The target is an autophagy-related protein from flowering plants (Mesangiospermae).

Target sequence: MMAKTSSFKLEHPLEKRQSEADRIREKYPDRIPVIVEKAERSDIPDIDKKKYLVPADLTVGQFVYVVRKRIKLSAEKAIFIFVKNTLPPTAALMSAIYEENKDEDGFLYMTYSGENTFGLH

Starting nanobody binder, numbered sequentially along the chain: EVQLVESGGGLVQPGGSLRLSCAASGFTISLFIVSWVRQAPGKGLEWIGRIDEDGNTKYNPSLKSLVTISRDNSKNTLYLQMNSLRAEDTATYYCARSDYYPGRIVIGAKTYWGQGTTVTVSS

The predicted pose of the binder on its target:
Amino acid sequence: MMAKTSSFKLEHPLEKRQSEADRIREKYPDRIPVIVEKAERSDIPDIDKKKYLVPADLTVGQFVYVVRKRIKLSAEKAIFIFVKNTLPPTAALMSAIYEENKDEDGFLYMTYSGENTFGLH
Amino acid sequence: EVQLVESGGGLVQPGGSLRLSCAASGFTISLFIVSWVRQAPGKGLEWIGRIDEDGNTKYNPSLKSLVTISRDNSKNTLYLQMNSLRAEDTATYYCARSDYYPGRIVIGAKTYWGQGTTVTVSS
């Protein structure tokens, strides 16, 4: 996968992204603002909604299941969700992933793919 | 803790008016969409209307001429003014807050309900 700036980041200036993340945290202090985007050149289906407010105690595996349902992926097809080009442990809490990996704008960015090719760098 | 407490219900004569209150605690009422809902005895829930973060209201078309929703942010309180009451308006009245954020999926979204206040319209 080529390194590329998130389309959400390209469409929205840093100041506006920071402001939105701050408003979300004010309204929902127990939720994590997450941006989910498809990896470039993956043939996995596109996601219809890429912006999520995620309970702090949801596991990564539970969130992968949510993404799987949103893209209506066939049960036999694999999905991999990356944070900073690394597969997070499925048992990890989303709150732990967020604290270690949140962007300077206050969002957690995740990329999904049908292939586990990120780890071959 | 999120809490909603309705008050102001009671017995009222047909043609009368009544103002219900919904005191919110554990959250800032102006940050959320908050609704009024009622349930007549033996009936399902009937949506009355809501007020959004910007103060804009929407109403059930069948009730629009009879009700007004307002909010006092300094008291963290929602109001329902009802006029020209009829026996069919006898119900338990609830305020409710639903988790919502435009353009985003709120995983595990809930609706928070008050315990309700009962209005009886009877001669």

All structures and effects on binding described here are computed predictions, not measurements.

Does the binder variant F32->E + E53->Y + Y101->N lose affinity for the target? F32 and Y101 lie against target K27 and Y28, Y101 also touches target I24 and L53, and E53 forms a salt bridge with K27.

Prediction: Yes, affinity is lost. No reliable pose emerges, perhaps because two aromatic contacts and a charge pair go at once. The starting design remains the reference, the best design so far.

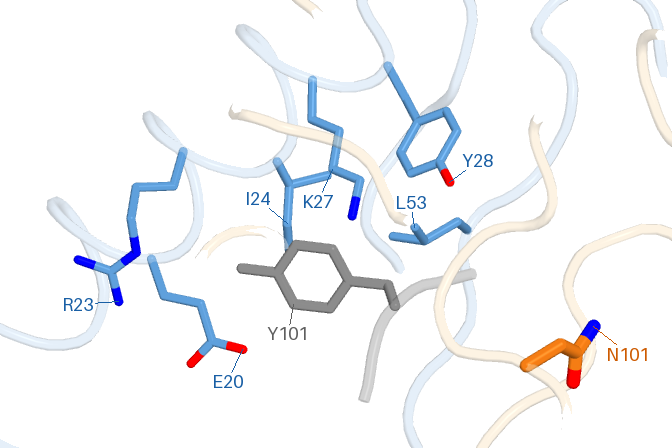
Y101->N overlaid on the reference pose, old side chain gray and new orange, with target residues including I24, K27 and Y28 in blue. Here and below, any dashes link polar atoms that lie close in one sampled model; the description keeps to bonds found in a majority of the models.

What does Y100->H do to affinity? In the binder's CDR3 loop, Y100 makes backbone hydrogen bonds to target K27 and Y28.

Prediction: No discernible effect. Histidine keeps both bonds, which apparently do not require tyrosine. The reference stays.

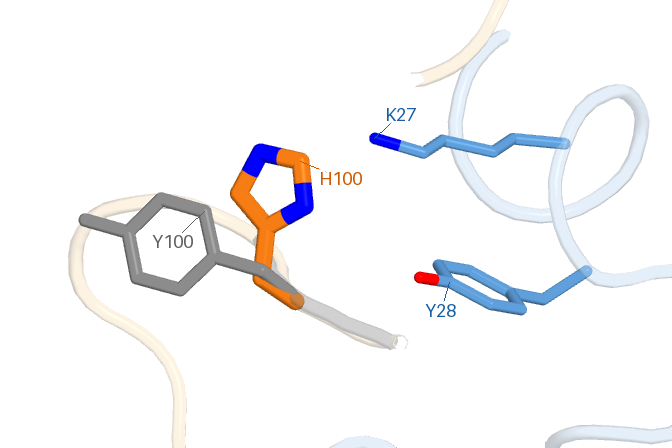
Y100->H beside target K27 and Y28.

Should Y100->R + R104->S + I107->L bind worse than the reference? Besides Y100's bonds, this involves R104, which pairs with target E20 but sits near the like-charged K51, and I107, which touches target Y52, P55, F63 and V66.

Prediction: No, it should bind far better, and it becomes the reference. R100 keeps the Y28 bond, S104 touches only K51, and L107 trades Y52 for target V54. Relief of charge repulsion may contribute, though no substitution is isolated.

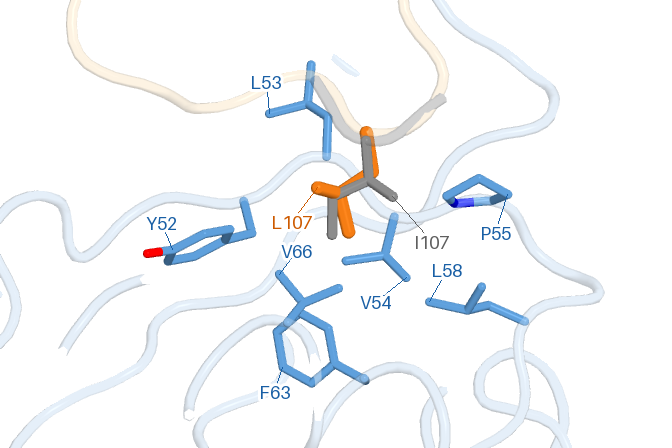
I107->L among target Y52, V54, P55, F63 and V66.

Does R100->V + Y101->I + A109->Q help or hurt? R100 bonds to target Y28, Y101 contacts target E20, I24, Y28 and L53, and A109 grazes target R31.

Prediction: It hurts badly, leaving no dependable pose. Losing the tyrosine ring against the target helix is one possible cause.

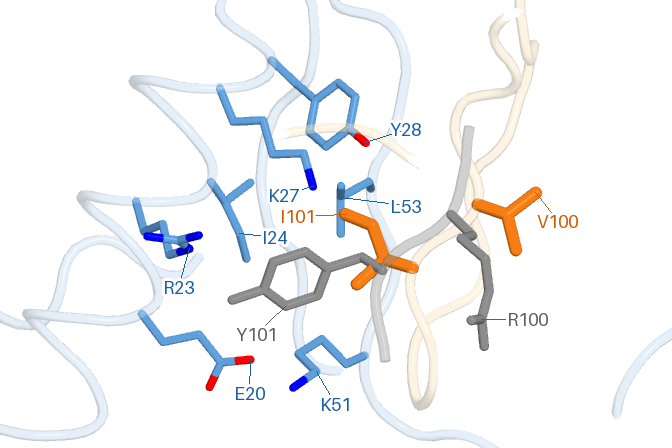
Y101->I and R100->V near target E20, I24, Y28 and L53.

Is D99->E + Y101->H + V106->W worse at binding than the reference? D99 touches target Y28, Y101 lies along the target helix, and V106 meets target R31 and L53.

Prediction: Yes, far worse. E99 pairs with R31 but approaches the negative target D30, H101 bonds to target E20 but leaves Y28, and W106 reaches Y28. Repulsion or added bulk may outweigh the gains.

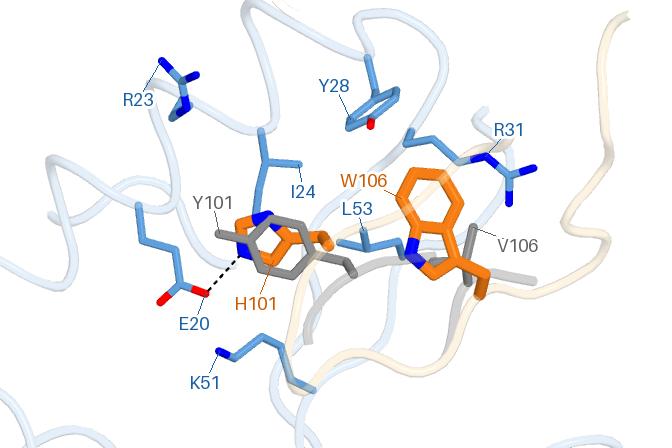
Y101->H and V106->W with target E20, Y28, R31 and L53.

If F32->E + P102->Y + S104->D were made, would binding suffer? F32 rests on target K27 and Y28, while S104 contacts target K51 and P102 just brushes it.

Prediction: Yes, severely. The binder cannot be placed with confidence. Losing an aromatic contact or the proline's hold on loop shape could be responsible.

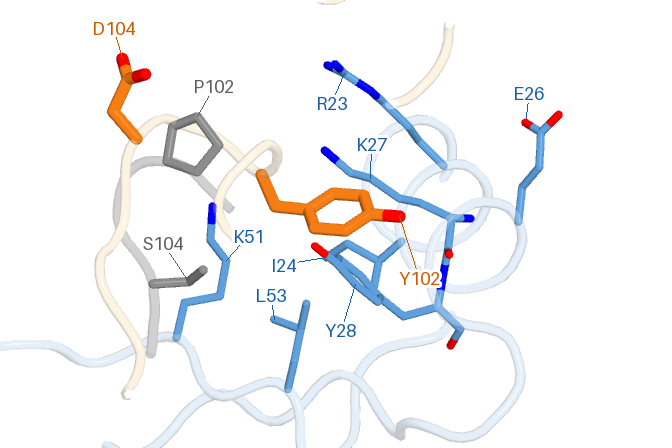
P102->Y and S104->D overlaid on the reference pose, near target I24, K27 and K51.

Does the R100->Y + S104->I + L107->I variant lose affinity? R100 bonds to target Y28, S104 touches target K51, and L107 sits against target V54, P55, F63 and V66.

Prediction: Yes, a great deal, and no convincing pose remains. Two substitutions restore starting residues, so suspicion falls on I104, whose branching next to the backbone may fit poorly.

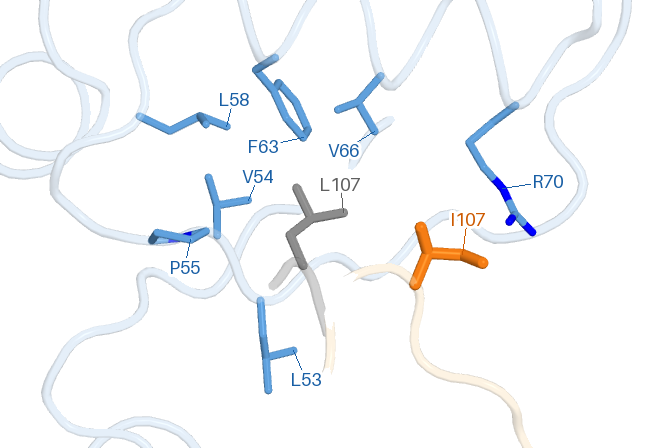
L107->I overlaid on the reference pose, among target V54, P55, F63 and V66.

Should L107->I alone bind worse than the reference? Besides filling that hydrophobic pocket, L107 hydrogen-bonds through its backbone to target R31 and L53.

Prediction: No, about the same, and the reference stays. Isoleucine keeps those contacts and adds target Y52 and L58. The pocket seems to accept either isomer, so this substitution alone does not explain the previous loss.

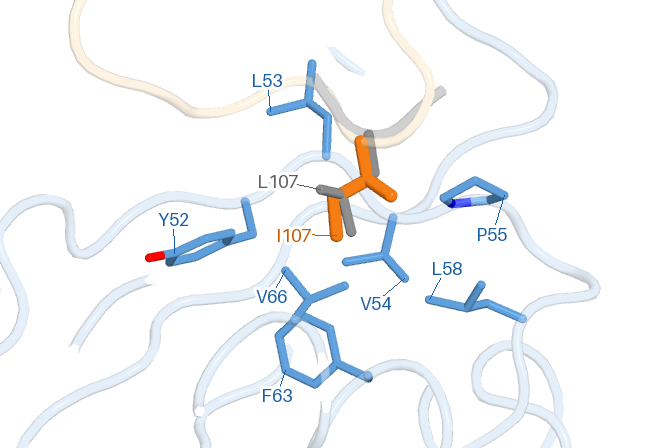
L107->I with target Y52, L58, F63 and V66.

Does L31->W + D99->V + L107->I help or hurt? Binder L31 touches target E26 and bonds to K27, D99 leans on target Y28, and L107 occupies the pocket.

Prediction: It hurts greatly, although W31 adds packing against K27, V99 still meets Y28 and I107 fills the pocket. The contacts do not explain the loss. Since I107 alone is neutral, W31 or V99 is the likelier cause.

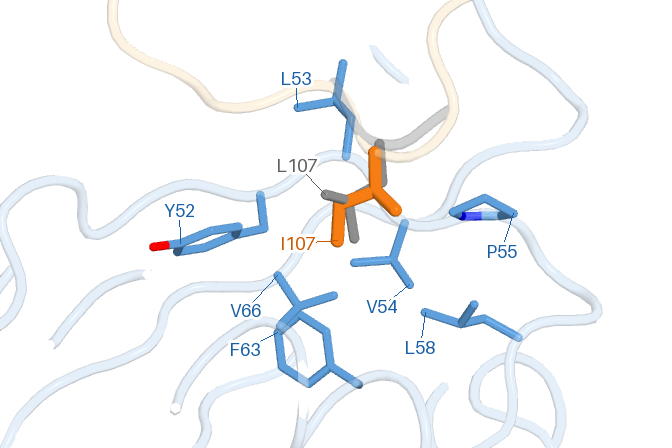
L107->I surrounded by target Y52, P55, F63 and V66.

Is S104->W worse at binding than the reference? The small serine touches only target K51.

Prediction: No, they are comparable, and serine stays. Tryptophan hydrogen-bonds to target E20 and fills a second pocket, lined by I24, P33, I35, K51, Y52, L53 and F107. Binder Y101, I105 and L107 each lose a contact, which may offset the gain.

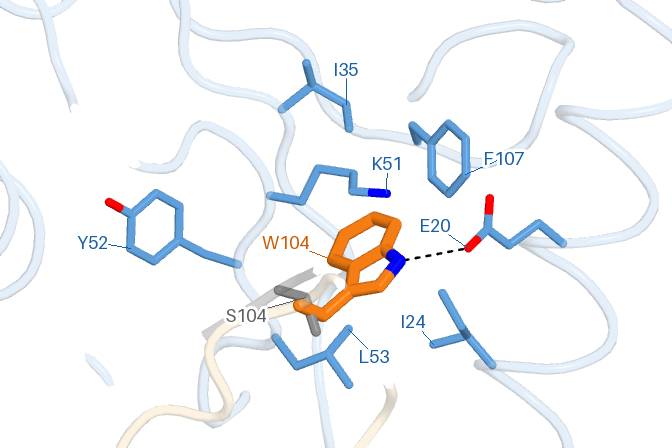
S104->W among target E20, I24, I35, K51 and F107.

If D99->K + R100->T + L107->R were made, would binding suffer? D99 and R100 both contact target Y28, and L107 nestles against target F63 and V66.

Prediction: Yes, heavily, with no trustworthy pose. Plausibly, arginine is costly to bury in a hydrophobic pocket, and lysine is repelled by target R31.

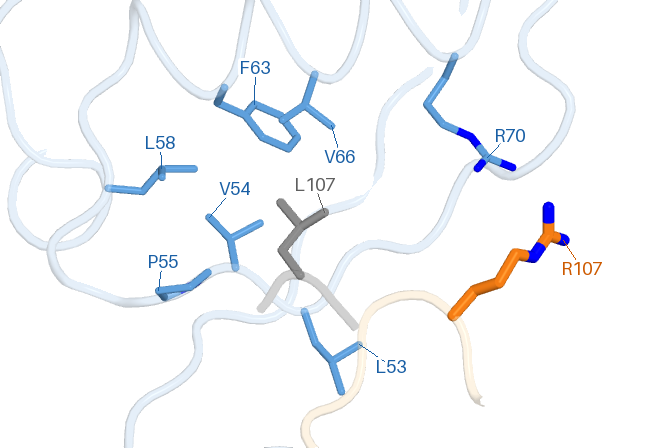
L107->R overlaid on the reference pose, near target F63, V66 and R70.

Does the D99->Y + Y101->Q + V106->R variant lose affinity? D99 touches target Y28, Y101 spans target E20, I24, Y28 and L53, and V106 contacts target R31 and L53.

Prediction: Yes, affinity falls sharply and the pose is uncertain. Two nonpolar contact surfaces turn polar and a positive charge would sit near R31, either of which could matter.

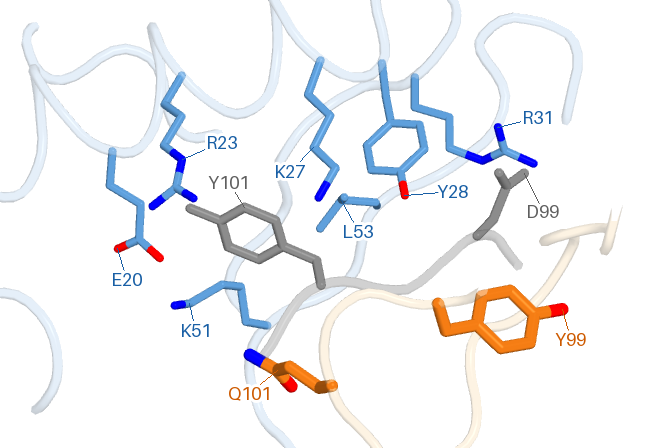
Y101->Q and D99->Y overlaid on the reference pose, near target Y28, R31 and L53.

Should I105->D bind worse than the reference? I105 lies against target K49, Y52 and R70, and its backbone pairs with the target strand at K51 and L53.

Prediction: Yes, worse. Aspartate keeps the backbone bonds and the Y52 contact and forms a salt bridge with R70, but loses K49. An ion pair apparently cannot replace hydrophobic packing here, perhaps because the carboxylate must shed water.

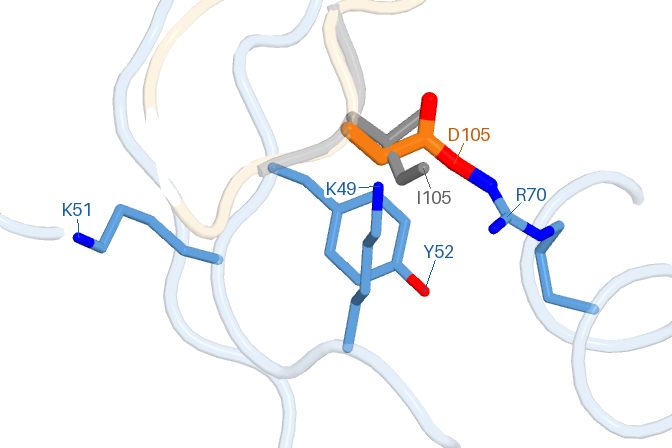
I105->D beside target K49, K51, Y52 and R70.

Does F32->R + V106->Y + L107->E help or hurt? F32 contacts target K27 and Y28, V106 meets target R31 and L53, and L107 fills its pocket.

Prediction: It hurts badly, and no clear binding mode emerges. A carboxylate in the hydrophobic pocket and a positive charge beside K27 are both likely liabilities.

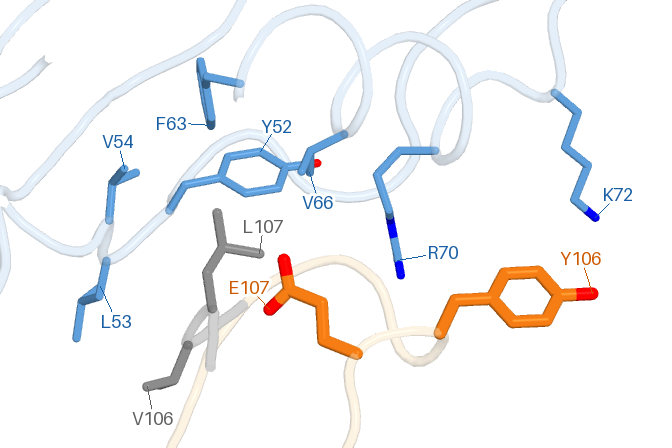
L107->E and V106->Y overlaid on the reference pose, near target L53, F63 and V66.

Is R97->S + L107->Y + G108->T worse at binding than the reference? R97 skims target Y28, L107 sits in the pocket, and G108 makes a backbone hydrogen bond to target R31.

Prediction: Yes, far worse, without a credible pose. Tyrosine may be too large for the pocket, or the loop may need glycine's flexibility.

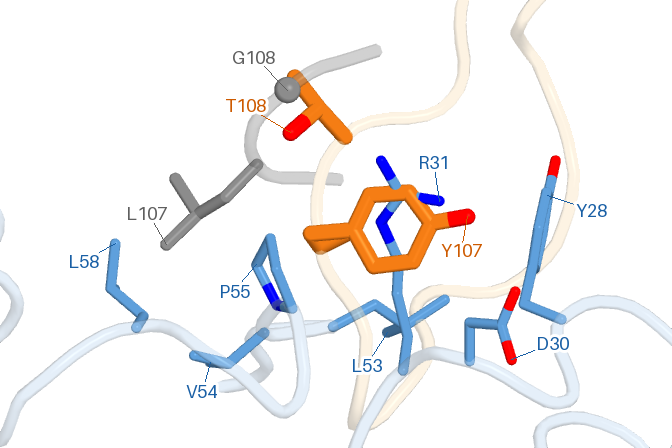
L107->Y and G108->T overlaid on the reference pose, near target R31, P55 and L58.

If S98->R + S104->W + L107->I were made, would binding suffer? S98 has no steady target contact, S104 touches target K51, and L107 lies against target V54, P55, F63 and V66.

Prediction: No, binding would improve, and this becomes the reference. R98 grazes target Y28, W104 fills the second pocket and bonds to target E20, and I107 swaps V54 for target Y52. W104 and I107 are each neutral alone, so the gain may come from R98 or from the combination.

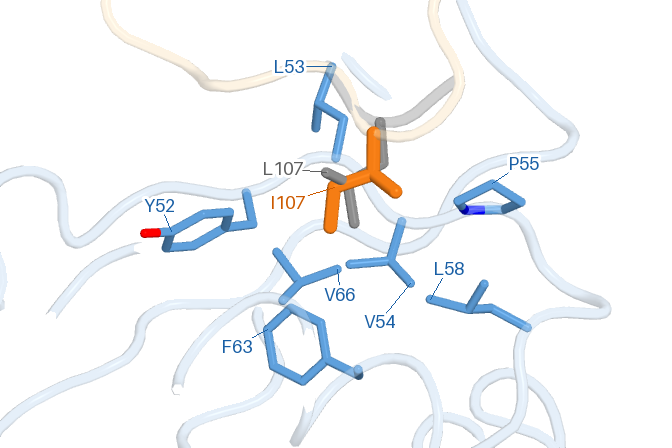
L107->I next to target Y52, V54, F63 and V66.

Does the D99->V + I107->M + G108->W variant lose affinity? D99 now pairs with target R31 while touching Y28, I107 fills its pocket, and G108 bonds to R31.

Prediction: Yes, much is lost. V99 drops the salt bridge, W108 gives up the R31 bond and touches target L58, and M107 stays in the pocket but leaves target P55. A looser hold on R31 is a plausible cause.

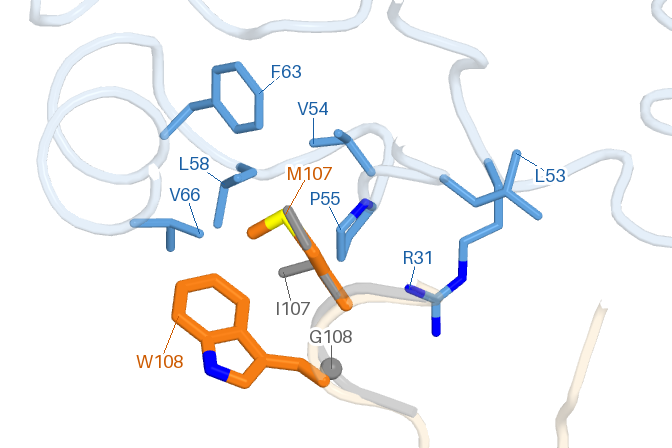
I107->M and G108->W with target R31, P55, L58 and F63.

What does R100->G do to affinity? R100 makes a backbone hydrogen bond to target Y28.

Prediction: Affinity increases, and the substitution is kept. G100 bonds to both target K27 and Y28, and binder L31 gains packing on K27, though G108 loses its bond to target R31. Tyrosine and histidine make the same two bonds, so glycine may simply let the loop form them with little strain.

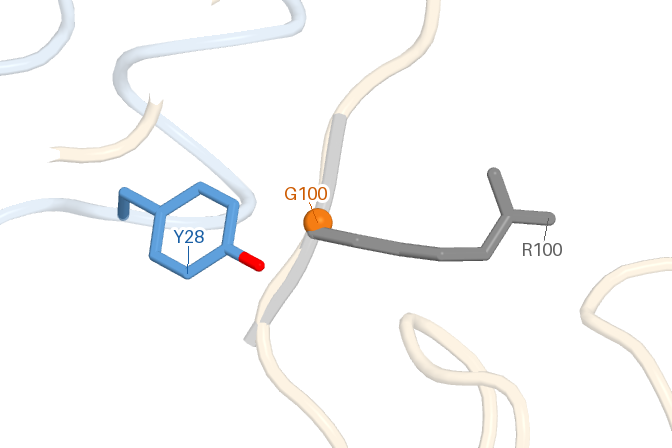
R100->G beside target Y28.

This last variant is the best overall. It differs from the start by S98->R + Y100->G + R104->W and is predicted to bind far better, with moderate confidence in the modelled interface.

Final sequence: EVQLVESGGGLVQPGGSLRLSCAASGFTISLFIVSWVRQAPGKGLEWIGRIDEDGNTKYNPSLKSLVTISRDNSKNTLYLQMNSLRAEDTATYYCARRDGYPGWIVIGAKTYWGQGTTVTVSS

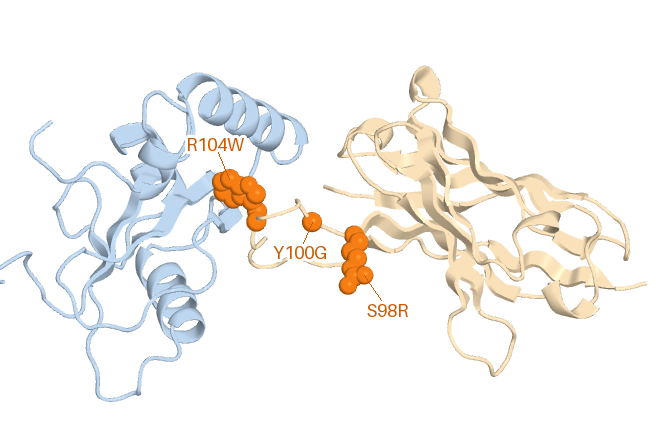
The final complex, target pale blue and binder pale orange, with side chains that differ from the start as orange spheres.

The predictions favor a CDR3 that pairs its backbone, at binder positions 105 and 107, with the target strand at K51 and L53. Hydrophobic side chains suit this stretch: isoleucine at 105, valine at 106, and isoleucine or leucine at 107 against target F63 and V66. At binder 104, tryptophan fills the pocket by target I24 and F107, although on its own it only matches serine.

Around this core, the favored design keeps aromatic F32 and Y101 against target K27 and Y28, acidic E53 and D99 opposite target K27 and R31, and glycine at 100 and 108. It also carries R98, whose role is unclear.

The predictions argue directly against aspartate at 105. From combined substitutions only, they also caution against charged or aromatic residues at 107, larger ones at 106 or 108, and replacing binder F32, D99 or Y101.